# Side-chain changes in an antibody Fv against a Neisseria helix-turn-helix protein

A lone tryptophan, set in a helix just ahead of a lysine-bearing loop, marks the site considered here on a DNA-binding helix-turn-helix protein from Neisseria. The binder is an antibody Fv. All structures and binding outcomes below are computed, and none comes from an experiment.

Target sequence: MDNSFELSSKLLGERLKKIRTDNGYSREQLSELFGISRASIQNYENGERSPNADYLVQFYKHFGINLHWLLTGNKAAKFQDFIDSVSSPREEVLLHLARQMDSRTLNHLIDFLMDVYAKK

Starting Fv: VH: EVQLVESGGGLVQPGKSLKLSCEASGFTFSNRFMHWVRQAPGRGLESVAYINMDGDVTKYADAVKGRFTVSRDNAKNLLFLQMNILKSEDTAMYYCARGNQILDYWGQGTMVTVSS VL: DIQMTQSPSSLPASLGDRVTINCQASQDIGDGLNWYQQKPGKAPKLLIYYTDELEDGVPSRFSGSGSGRDSSFTISSLESEDIGSYYCQQGYLLLSTFGPGTKLEIK

Structure prediction before any mutation:
């Protein structure tokens, strides 16, 4: 099975933890803020499980961290400018379809993509 | 073109309140994090407040915590800074800036002078 | 909070000079370091983000380098339009902090 791109759950978890701790948040505080169990946060940070869509969304809404850097560890252009400049026909179709989805369906799509790209 | 226009500054006595506004245009305001940054006369830049896209997450500098409130109205493309219990130390030019980690566009500022 | 320092605080220089401004953070901020120019009476303008990425429309004579705690900003050949104050900024924590600034003047 050939994959051209993979997420490192361990390195992603380390970046999640570093952002949380450097900003002075306990796991309990994020659990209350995000409505996501402390155990799930611990599993994400320890690399035991890839973050689900709910956690990624709340994390981005709260910290505003460059998602490209968060997911890959690599520097990139400003994340917001990247999103505003969608130019691929396939990306346009994907974005159009995503905008038609309810939040439950979109979360399932995100969860699927996280699983596809995560190291196992 | 991106524009950020601050308003609502002025001369105010210590202990009083003032509300600043920033009107945004030329971009999708609801997709952007926003910052208030101030600069006392002859001094450097100091972050004041940060607000996320939906307005439900905010952060404040220690010097203004409990006195200032940042908010936004995404339907009207407006960012606000409610400043209560103003002190002479709050005298500064107040800038509206787009972003959180990177502040890529800034307004021209509105001057707040706190003097008895 | 992350404290930011800059050196020098004032920098007299001649046209054509290579100018370097240093910035230090009180903790490791990775590549989360940005540089702003503020001309007299004007709002700040973003020049460099993520340590070494040049903002669109910024001349190539401007550059940045560094990582972790230590970063620097360089103008390869000073021009008269470059007069002003320069600020580093950590964009690593939720609420960013700025260095105290460096005033660049023509001597």
């Amino acid at each position: 099975m050939d994959n051209s791109f993979e997420l490192s759950s361990k390195l992603l978890g380390e970046r999640l933890k570093k952002i949380r701790t450097d900003n002075g948040y306990s796991r309990e505080q994020l659990s209350e803020l995000f409505g996501i169990s402390r155990a799930s946060i611990q599993n994400y940070e320890n690399g035991e499980r890839s973050p689900n869509a709910d956690y990624l969304v709340q994390f981005y809404k709260h910290f505003g961290i460059n998602l490209h850097w968060l997911l890959t560890g690599n520097k990139a252009a400003k994340f917001q400018d990247f999103i505003d400049s969608v130019s691929s026909p396939r990306e346009e179709v994907l974005l159009h379809l995503a905008r038609q989805m309810d939040s439950r369906t979109l979360n399932h799509l995100i969860d699927f993509l996280m699983d596809v790209y995560a190291k196992k | 073109e991106v524009q950020l226009v601050e308003s609502g500054g002025g001369l105010v006595q210590p202990g009083k309140s003032l509300k600043l506004s920033c009107e945004a245009s030329g971009f999708t305001f609801s997709n952007r994090f926003m910052h208030w940054v101030r600069q006392a006369p002859g001094r450097g830049l100091e972050s004041v407040a940060y607000i996320n896209m939906d307005g439900d997450v905010t952060k404040y500098a220690d010097a203004v915590k409990g006195r200032f409130t940042v908010s936004r109205d995404n339907a009207k493309n407006l960012l606000f800074l409610q400043m209560n219990i103003l002190k002479s130390e709050d005298t500064a030019m107040y800038y509206c800036a787009r972003g959180n980690q990177i502040l890529d566009y800034w307004g021209q500022g509105t001057m707040v002078t706190v003097s008895s | 909070d992350i404290q930011m320092t800059q050196s020098p605080s004032s920098l007299p220089a001649s046209l054509g000079d290579r100018v370097t401004i240093n910035c230090q953070a009180s903790q490791d901020i990775g590549d989360g370091l940005n540089w702003y120019q503020q001309k007299p009476g004007k709002a700040p303008k973003l020049l460099i983000y993520y340590t070494d990425e040049l903002e669109d429309g910024v001349p190539s004579r401007f550059s940045g380098s560094g990582s972790g705690r230590d970063s620097s900003f360089t103008i390869s050949s000073l021009e008269s339009e470059d007069i002003g104050s320069y600020y580093c900024q950590q964009g690593y924590l939720l609420l960013s902090t700025f260095g105290p600034g460096t005033k660049l003047e023509i001597k």

Numbering is sequential along each chain. Heavy- and light-chain residues carry the prefixes H: and L:, and unprefixed residues belong to the target. Each mutant is built on and compared with the reference, the best design so far.

## L:E53Q

L:Glu53 lies in CDR-L2, and its contacts are unknown because the starting Fv has no reliable placement on the target. The change to glutamine is predicted to strengthen binding, and the mutant becomes the reference. L:Gln53 only grazes Lys75 and Ala76, too little contact to explain the gain.

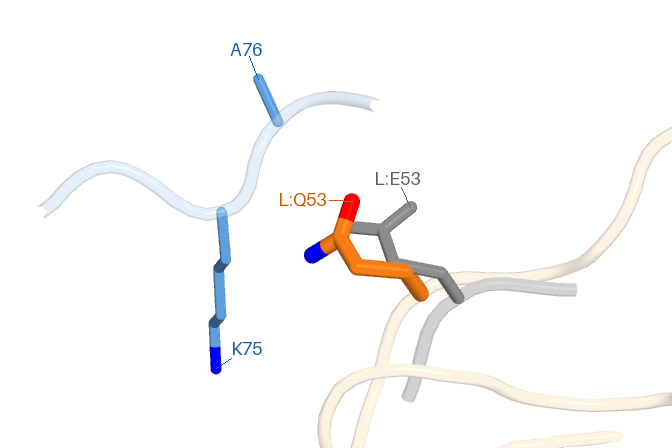
L:E53Q beside Lys75 and Ala76, with the old side chain gray, the new one orange and target residues blue. In every panel, a dashed line is a polar contact in that particular model; the text follows the consensus of the predictions, so the two can differ.

## H:N31D/H:D54G/L:D31G

H:Asn31 in CDR-H1 brushes Tyr60 and Gln80. H:Asp54 in CDR-H2 forms a salt bridge with Lys61, while L:Asp31 in CDR-L1 both packs and pairs with Lys75. Computed binding goes down, and the reference stands. The mutant has no dependable pose. Losing the lysine-paired carboxylates is a plausible cause, though no change is tested alone.

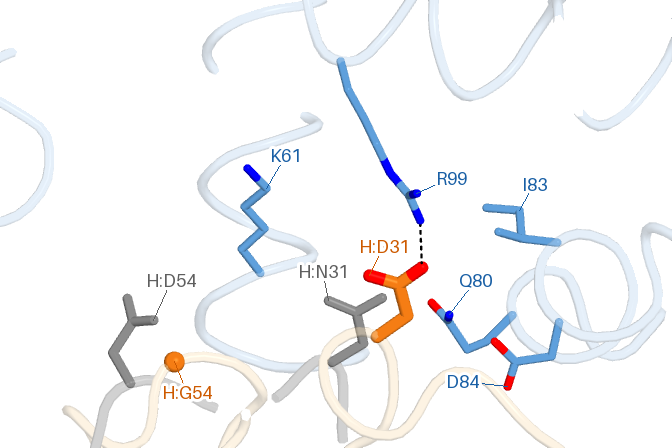
H:N31D and H:D54G with Lys61, Gln80, Ile83, Asp84 and Arg99.

## H:R32H/L:L93E/L:L94Q

H:Arg32 in CDR-H1 lies against Gln80 and pairs with Asp84. In CDR-L3, L:Leu93 rests on Asp22 and Asn23, and L:Leu94 meets Phe63 while hydrogen-bonding through its backbone to Asn23. The combination is predicted to be strongly deleterious and is discarded. No trustworthy pose remains. Each change could contribute: histidine is a poor salt-bridge partner, glutamate brings like charge toward Asp22, and glutamine offers Phe63 less nonpolar surface.

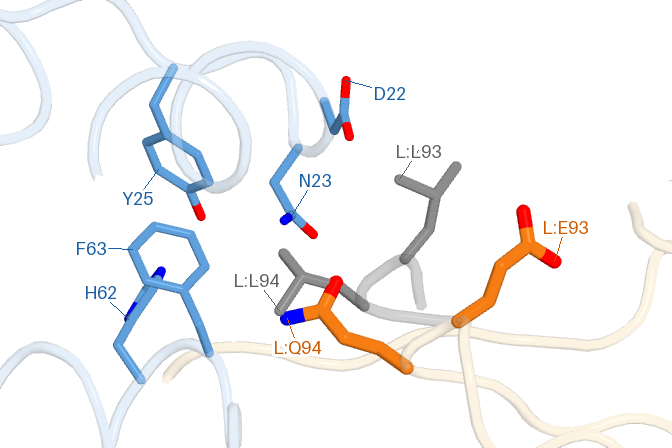
L:L93E and L:L94Q with Asp22, Asn23, Tyr25, His62 and Phe63.

## H:V57R

H:Val57 in CDR-H2 sits against His62. Arginine here is expected to help, and it enters the reference. H:Arg57 keeps that packing, reaches Leu33, and hydrogen-bonds to Gln58 and His62. Its length and polar tip probably outweigh the loss of packing between H:Phe33 and Phe63 and between H:Asn100 and Gly64.

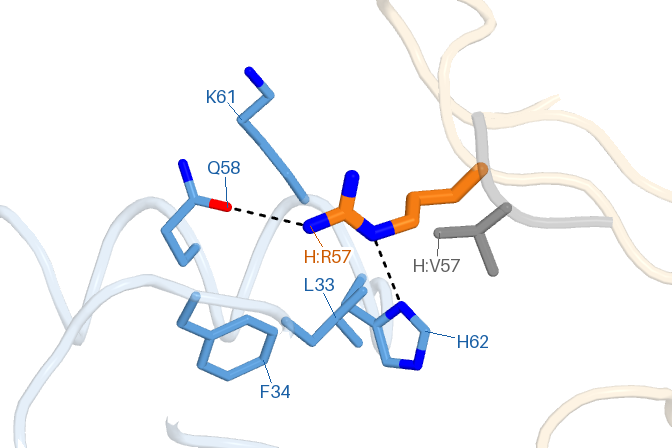
H:V57R with Leu33, Phe34, Gln58, Lys61 and His62.

## H:I102R

H:Ile102 in CDR-H3 packs against Lys78. Replacing it with arginine is predicted to weaken binding, so isoleucine stays. H:Arg102 finds no lasting partner and the pose shifts. Contacts appear with Ile19, Tyr25 and Trp69, but H:Arg32 loses Gln80, Asp81 and Asp84. A positive charge probably suits the neighborhood of Lys78 less well than a nonpolar group.

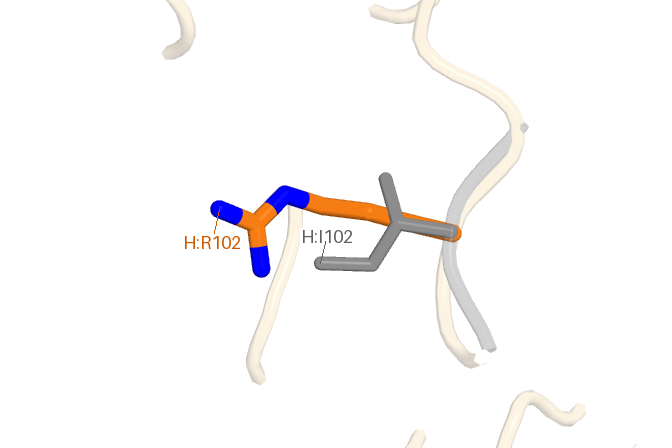
H:I102R, with the earlier binder superimposed on the mutant's pose and no target residue near enough to be drawn.

## H:M53Y

H:Met53 in CDR-H2 lies across Tyr60 and Lys61. Tyrosine is predicted to be neutral, and the reference keeps methionine. H:Tyr53 covers the same residues, and H:Phe33 gains contact with Tyr60. Either a flexible chain or a ring apparently serves on this surface.

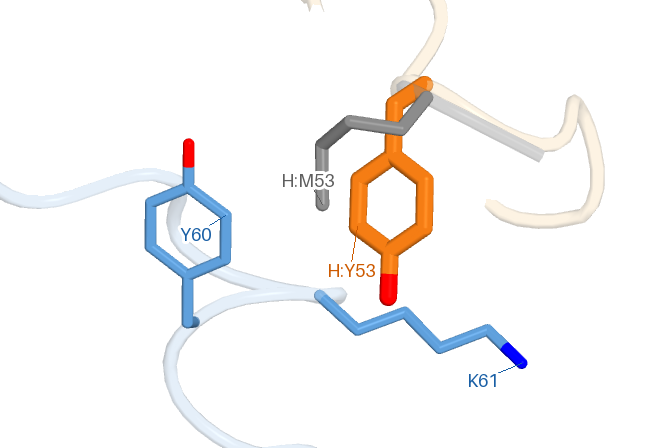
H:M53Y against Tyr60 and Lys61.

## H:D54N/L:Y49F/L:L93Y

H:Asp54 pairs with Lys61, the framework residue L:Tyr49 leans on Lys78, and L:Leu93 contacts Asp22 and Asn23. Computed binding falls sharply, and none of the changes is kept. With no reliable pose, the lost charge, the missing hydroxyl and the added bulk cannot be weighed separately. This is, however, the second mutant to lose both H:Asp54 and its pose.

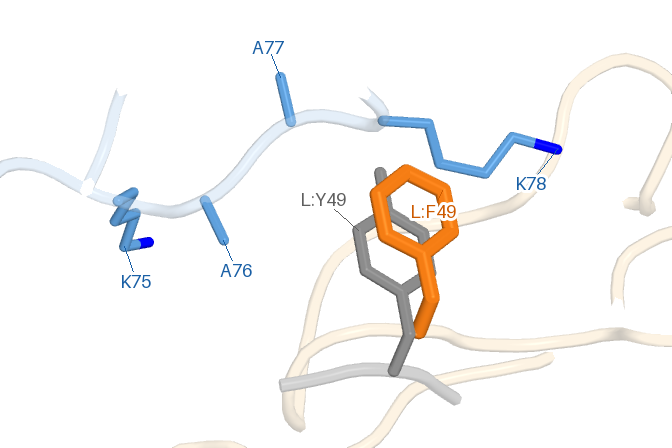
L:Y49F with Lys75, Ala76, Ala77 and Lys78.

## H:I102F/L:G30P

H:Ile102 rests on Lys78, whereas L:Gly30 in CDR-L1 has no consistent partner. The pair of changes is predicted to be beneficial and gives the new reference. H:Phe102 stays on Lys78, and L:Pro30 adds packing against Lys18 and Trp69. H:Asn100 gains packing and a hydrogen bond at the Gly64 backbone, and L:Asp31 bonds to the Ala76 backbone. In exchange, H:Arg32 loses its salt bridges and H:Arg57 its bond to Gln58. An aromatic face suits a lysine, and proline may stiffen its loop, so either change could be responsible.

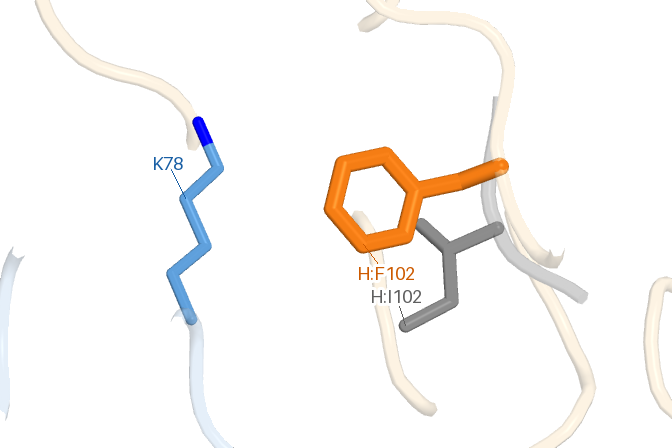
H:I102F beside Lys78.

## H:N31R/H:R57V/L:D31L

H:Asn31 now has no steady contact, and H:Arg57 engages Leu33 and His62. L:Asp31 packs and pairs with Lys75 and bonds to the Ala76 backbone. Computed binding goes up, and all three changes are carried forward.

H:Arg31 packs on Ile83 and hydrogen-bonds to its backbone, the restored H:Val57 touches only His62, and L:Leu31 spans Trp69 and Lys75. H:Arg32 regains Asp84 and bonds to the Gln80 backbone, and H:Asn100 bonds to Tyr60, although L:Tyr50 loses packing on Asn66, Ala76 and Ala77. The new contacts seem to compensate for those surrendered, so neither H:Arg57 nor the Lys75 salt bridge is indispensable in this setting.

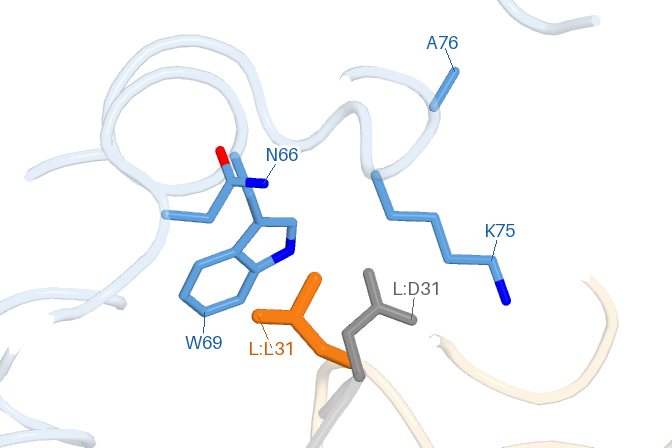
L:D31L with Asn66, Trp69, Lys75 and Ala76.

## H:T28N/H:V57G/L:L94N

H:Thr28 in CDR-H1 skims Asp84, and H:Val57 rests on His62. L:Leu94 nestles against Tyr25, His62 and Phe63, with a backbone hydrogen bond to Asn23. These changes are expected to hurt considerably and are dropped. H:Asn28 remains marginal, H:Gly57 loses His62, and L:Asn94 scarcely reaches Asn23, His62 and Phe63. H:Phe33 moves from Tyr60 toward His62 and Phe63, and hydrogen bonds to Lys61 and Gln80 disappear, though H:Asp104 pairs with Lys78. Stripping nonpolar cover from the aromatic patch is the likeliest cost.

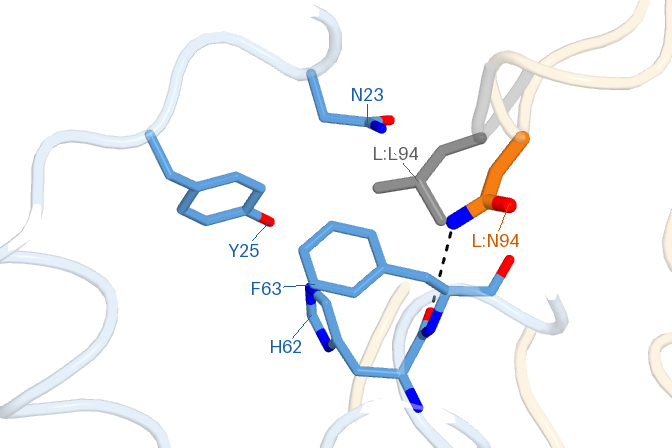
L:L94N with Asn23, Tyr25, His62 and Phe63.

## L:Y92Q/L:L93F

L:Tyr92 in CDR-L3 packs on Ile19, Asp22 and Ile65 and hydrogen-bonds to Asp22, which L:Leu93 also touches. The mutant is predicted to weaken binding greatly, leaving the reference unchanged. L:Gln92 retains only Ile19, L:Phe93 still meets Asp22, and the backbone bond from H:Phe102 to Gln80 is lost. The contacts point to the missing tyrosine, but a penalty for the ring at L:93 cannot be excluded.

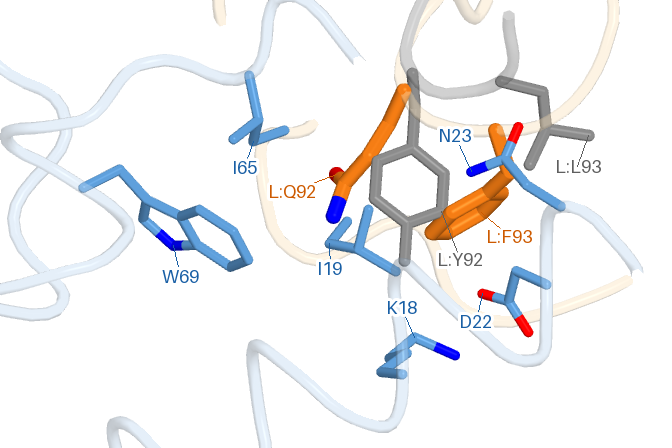
L:Y92Q and L:L93F with Lys18, Ile19, Asp22, Asn23, Ile65 and Trp69.

## H:S30R/H:D56T/L:L93I

H:Ser30 in CDR-H1 and H:Asp56 in CDR-H2 have no regular partners, and L:Leu93 touches Asp22. Together the changes are predicted to strengthen binding, and the reference takes all three. H:Arg30 and H:Thr56 also lack steady contacts, while L:Ile93 meets both Asp22 and Asn23. H:Gln101 loses Ile65 and Asn66, and L:Leu94 loses its bond to Asn23. These contacts do not readily explain the gain.

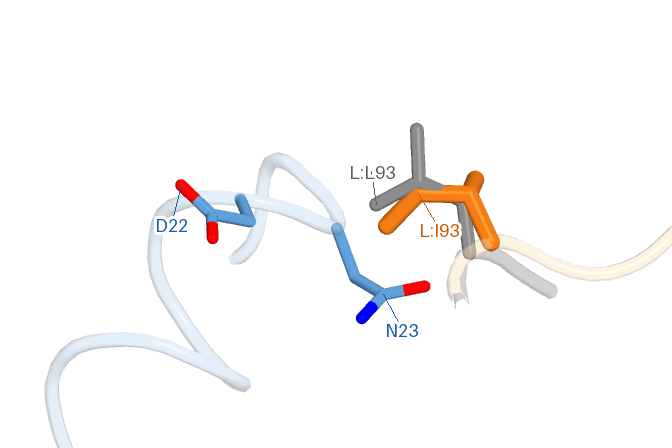
L:L93I beside Asp22 and Asn23.

## H:F33K

H:Phe33 in CDR-H1 covers Tyr60, Lys61 and Gly64. With lysine in its place, computed binding drops steeply, and phenylalanine is retained. H:Lys33 packs only on Tyr60 and bonds to its backbone. H:Gln101 regains its bond to Asn66, but H:Asn100 loses its bond to Tyr60. A narrow chain probably cannot replace the ring's broad surface, and its charge may sit badly near Lys61.

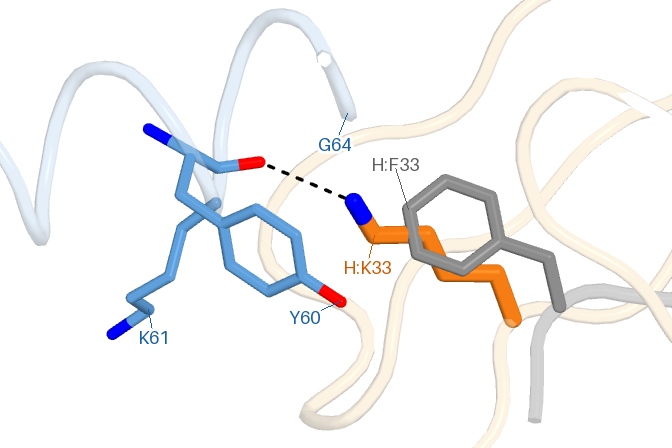
H:F33K with Tyr60, Lys61 and Gly64.

## H:F33T

The same ring over Tyr60, Lys61 and Gly64 is now exchanged for threonine. This is predicted to be deleterious, though less so than lysine, and the reference is unaltered. H:Thr33 makes no stable contact, and hydrogen bonds to Tyr60 and Gln80 vanish. L:Tyr50 gains packing on Asn66, while H:Arg31 comes close to the like-charged Arg99. Since an uncharged replacement also fares poorly, the ring itself appears to matter.

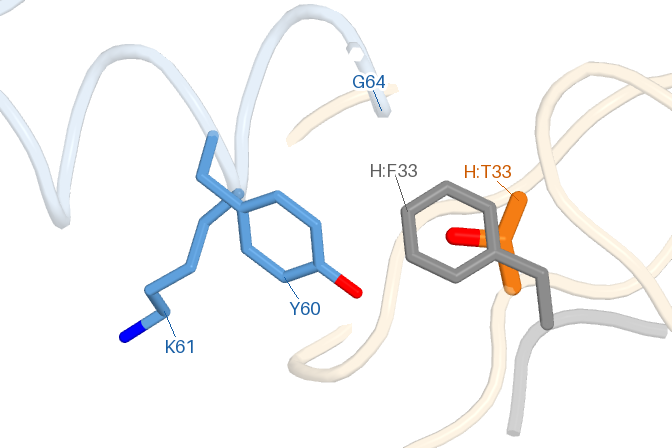
H:F33T with Tyr60, Lys61 and Gly64.

## The resulting Fv

The best design overall is the H:S30R/H:D56T/L:L93I mutant, which also inherits H:N31R, H:I102F, L:G30P, L:D31L and L:E53Q. It is predicted to bind far more strongly than the starting Fv, and its interface is modelled with confidence.

Final Fv: VH: EVQLVESGGGLVQPGKSLKLSCEASGFTFRRRFMHWVRQAPGRGLESVAYINMDGTVTKYADAVKGRFTVSRDNAKNLLFLQMNILKSEDTAMYYCARGNQFLDYWGQGTMVTVSS VL: DIQMTQSPSSLPASLGDRVTINCQASQDIPLGLNWYQQKPGKAPKLLIYYTDQLEDGVPSRFSGSGSGRDSSFTISSLESEDIGSYYCQQGYILLSTFGPGTKLEIK

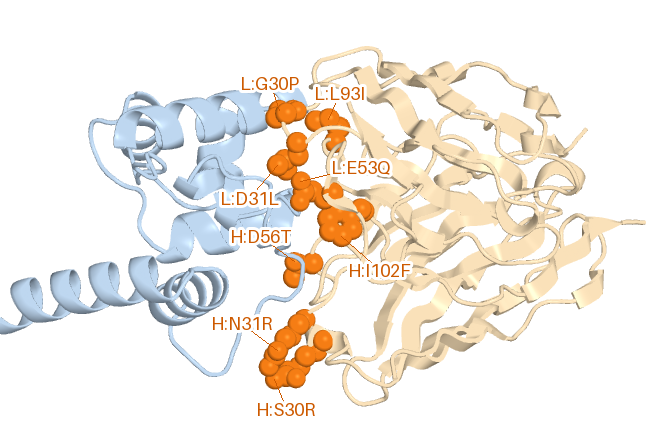
The final complex, with the target pale blue, the binder pale orange and side chains that differ from the start as orange spheres.

## What this target wants from a binder

Around Tyr60, Lys61 and Gly64, the predictions favor broad packing, with phenylalanine at H:33 and either methionine or tyrosine at H:53. They also favor keeping H:Asp54 opposite Lys61, on evidence from combined changes. His62 accepts valine or arginine at H:57. In the final model, H:Asn52 bonds to the Lys61 backbone, and H:Asn100 to Tyr60 and Gly64.

Along the stretch from Lys75 to Ile83, Lys78 is met by nonpolar H:Phe102, aromatic L:Tyr49 and acidic L:Glu55, while L:Tyr50 engages Asn66 and Lys75. The CDR-H3 backbone hydrogen-bonds to Gln80, and arginines at H:31 and H:32 reach Ile83, Gln80 and Asp81.

Near Trp69, the favored designs present nonpolar L:Pro30 and L:Leu31, with L:Asp28 pairing with Lys18. They keep L:Tyr92 against Ile19 and Asp22, leucine or isoleucine at L:93, and leucine at L:94.

The clearest things to avoid, by prediction, are lysine or threonine at H:33 and arginine at H:102, each tested alone. Glycine at H:57, polar amides at L:92 or L:94, and acidic or aromatic residues at L:93 are also suspect, but they appear only alongside other changes.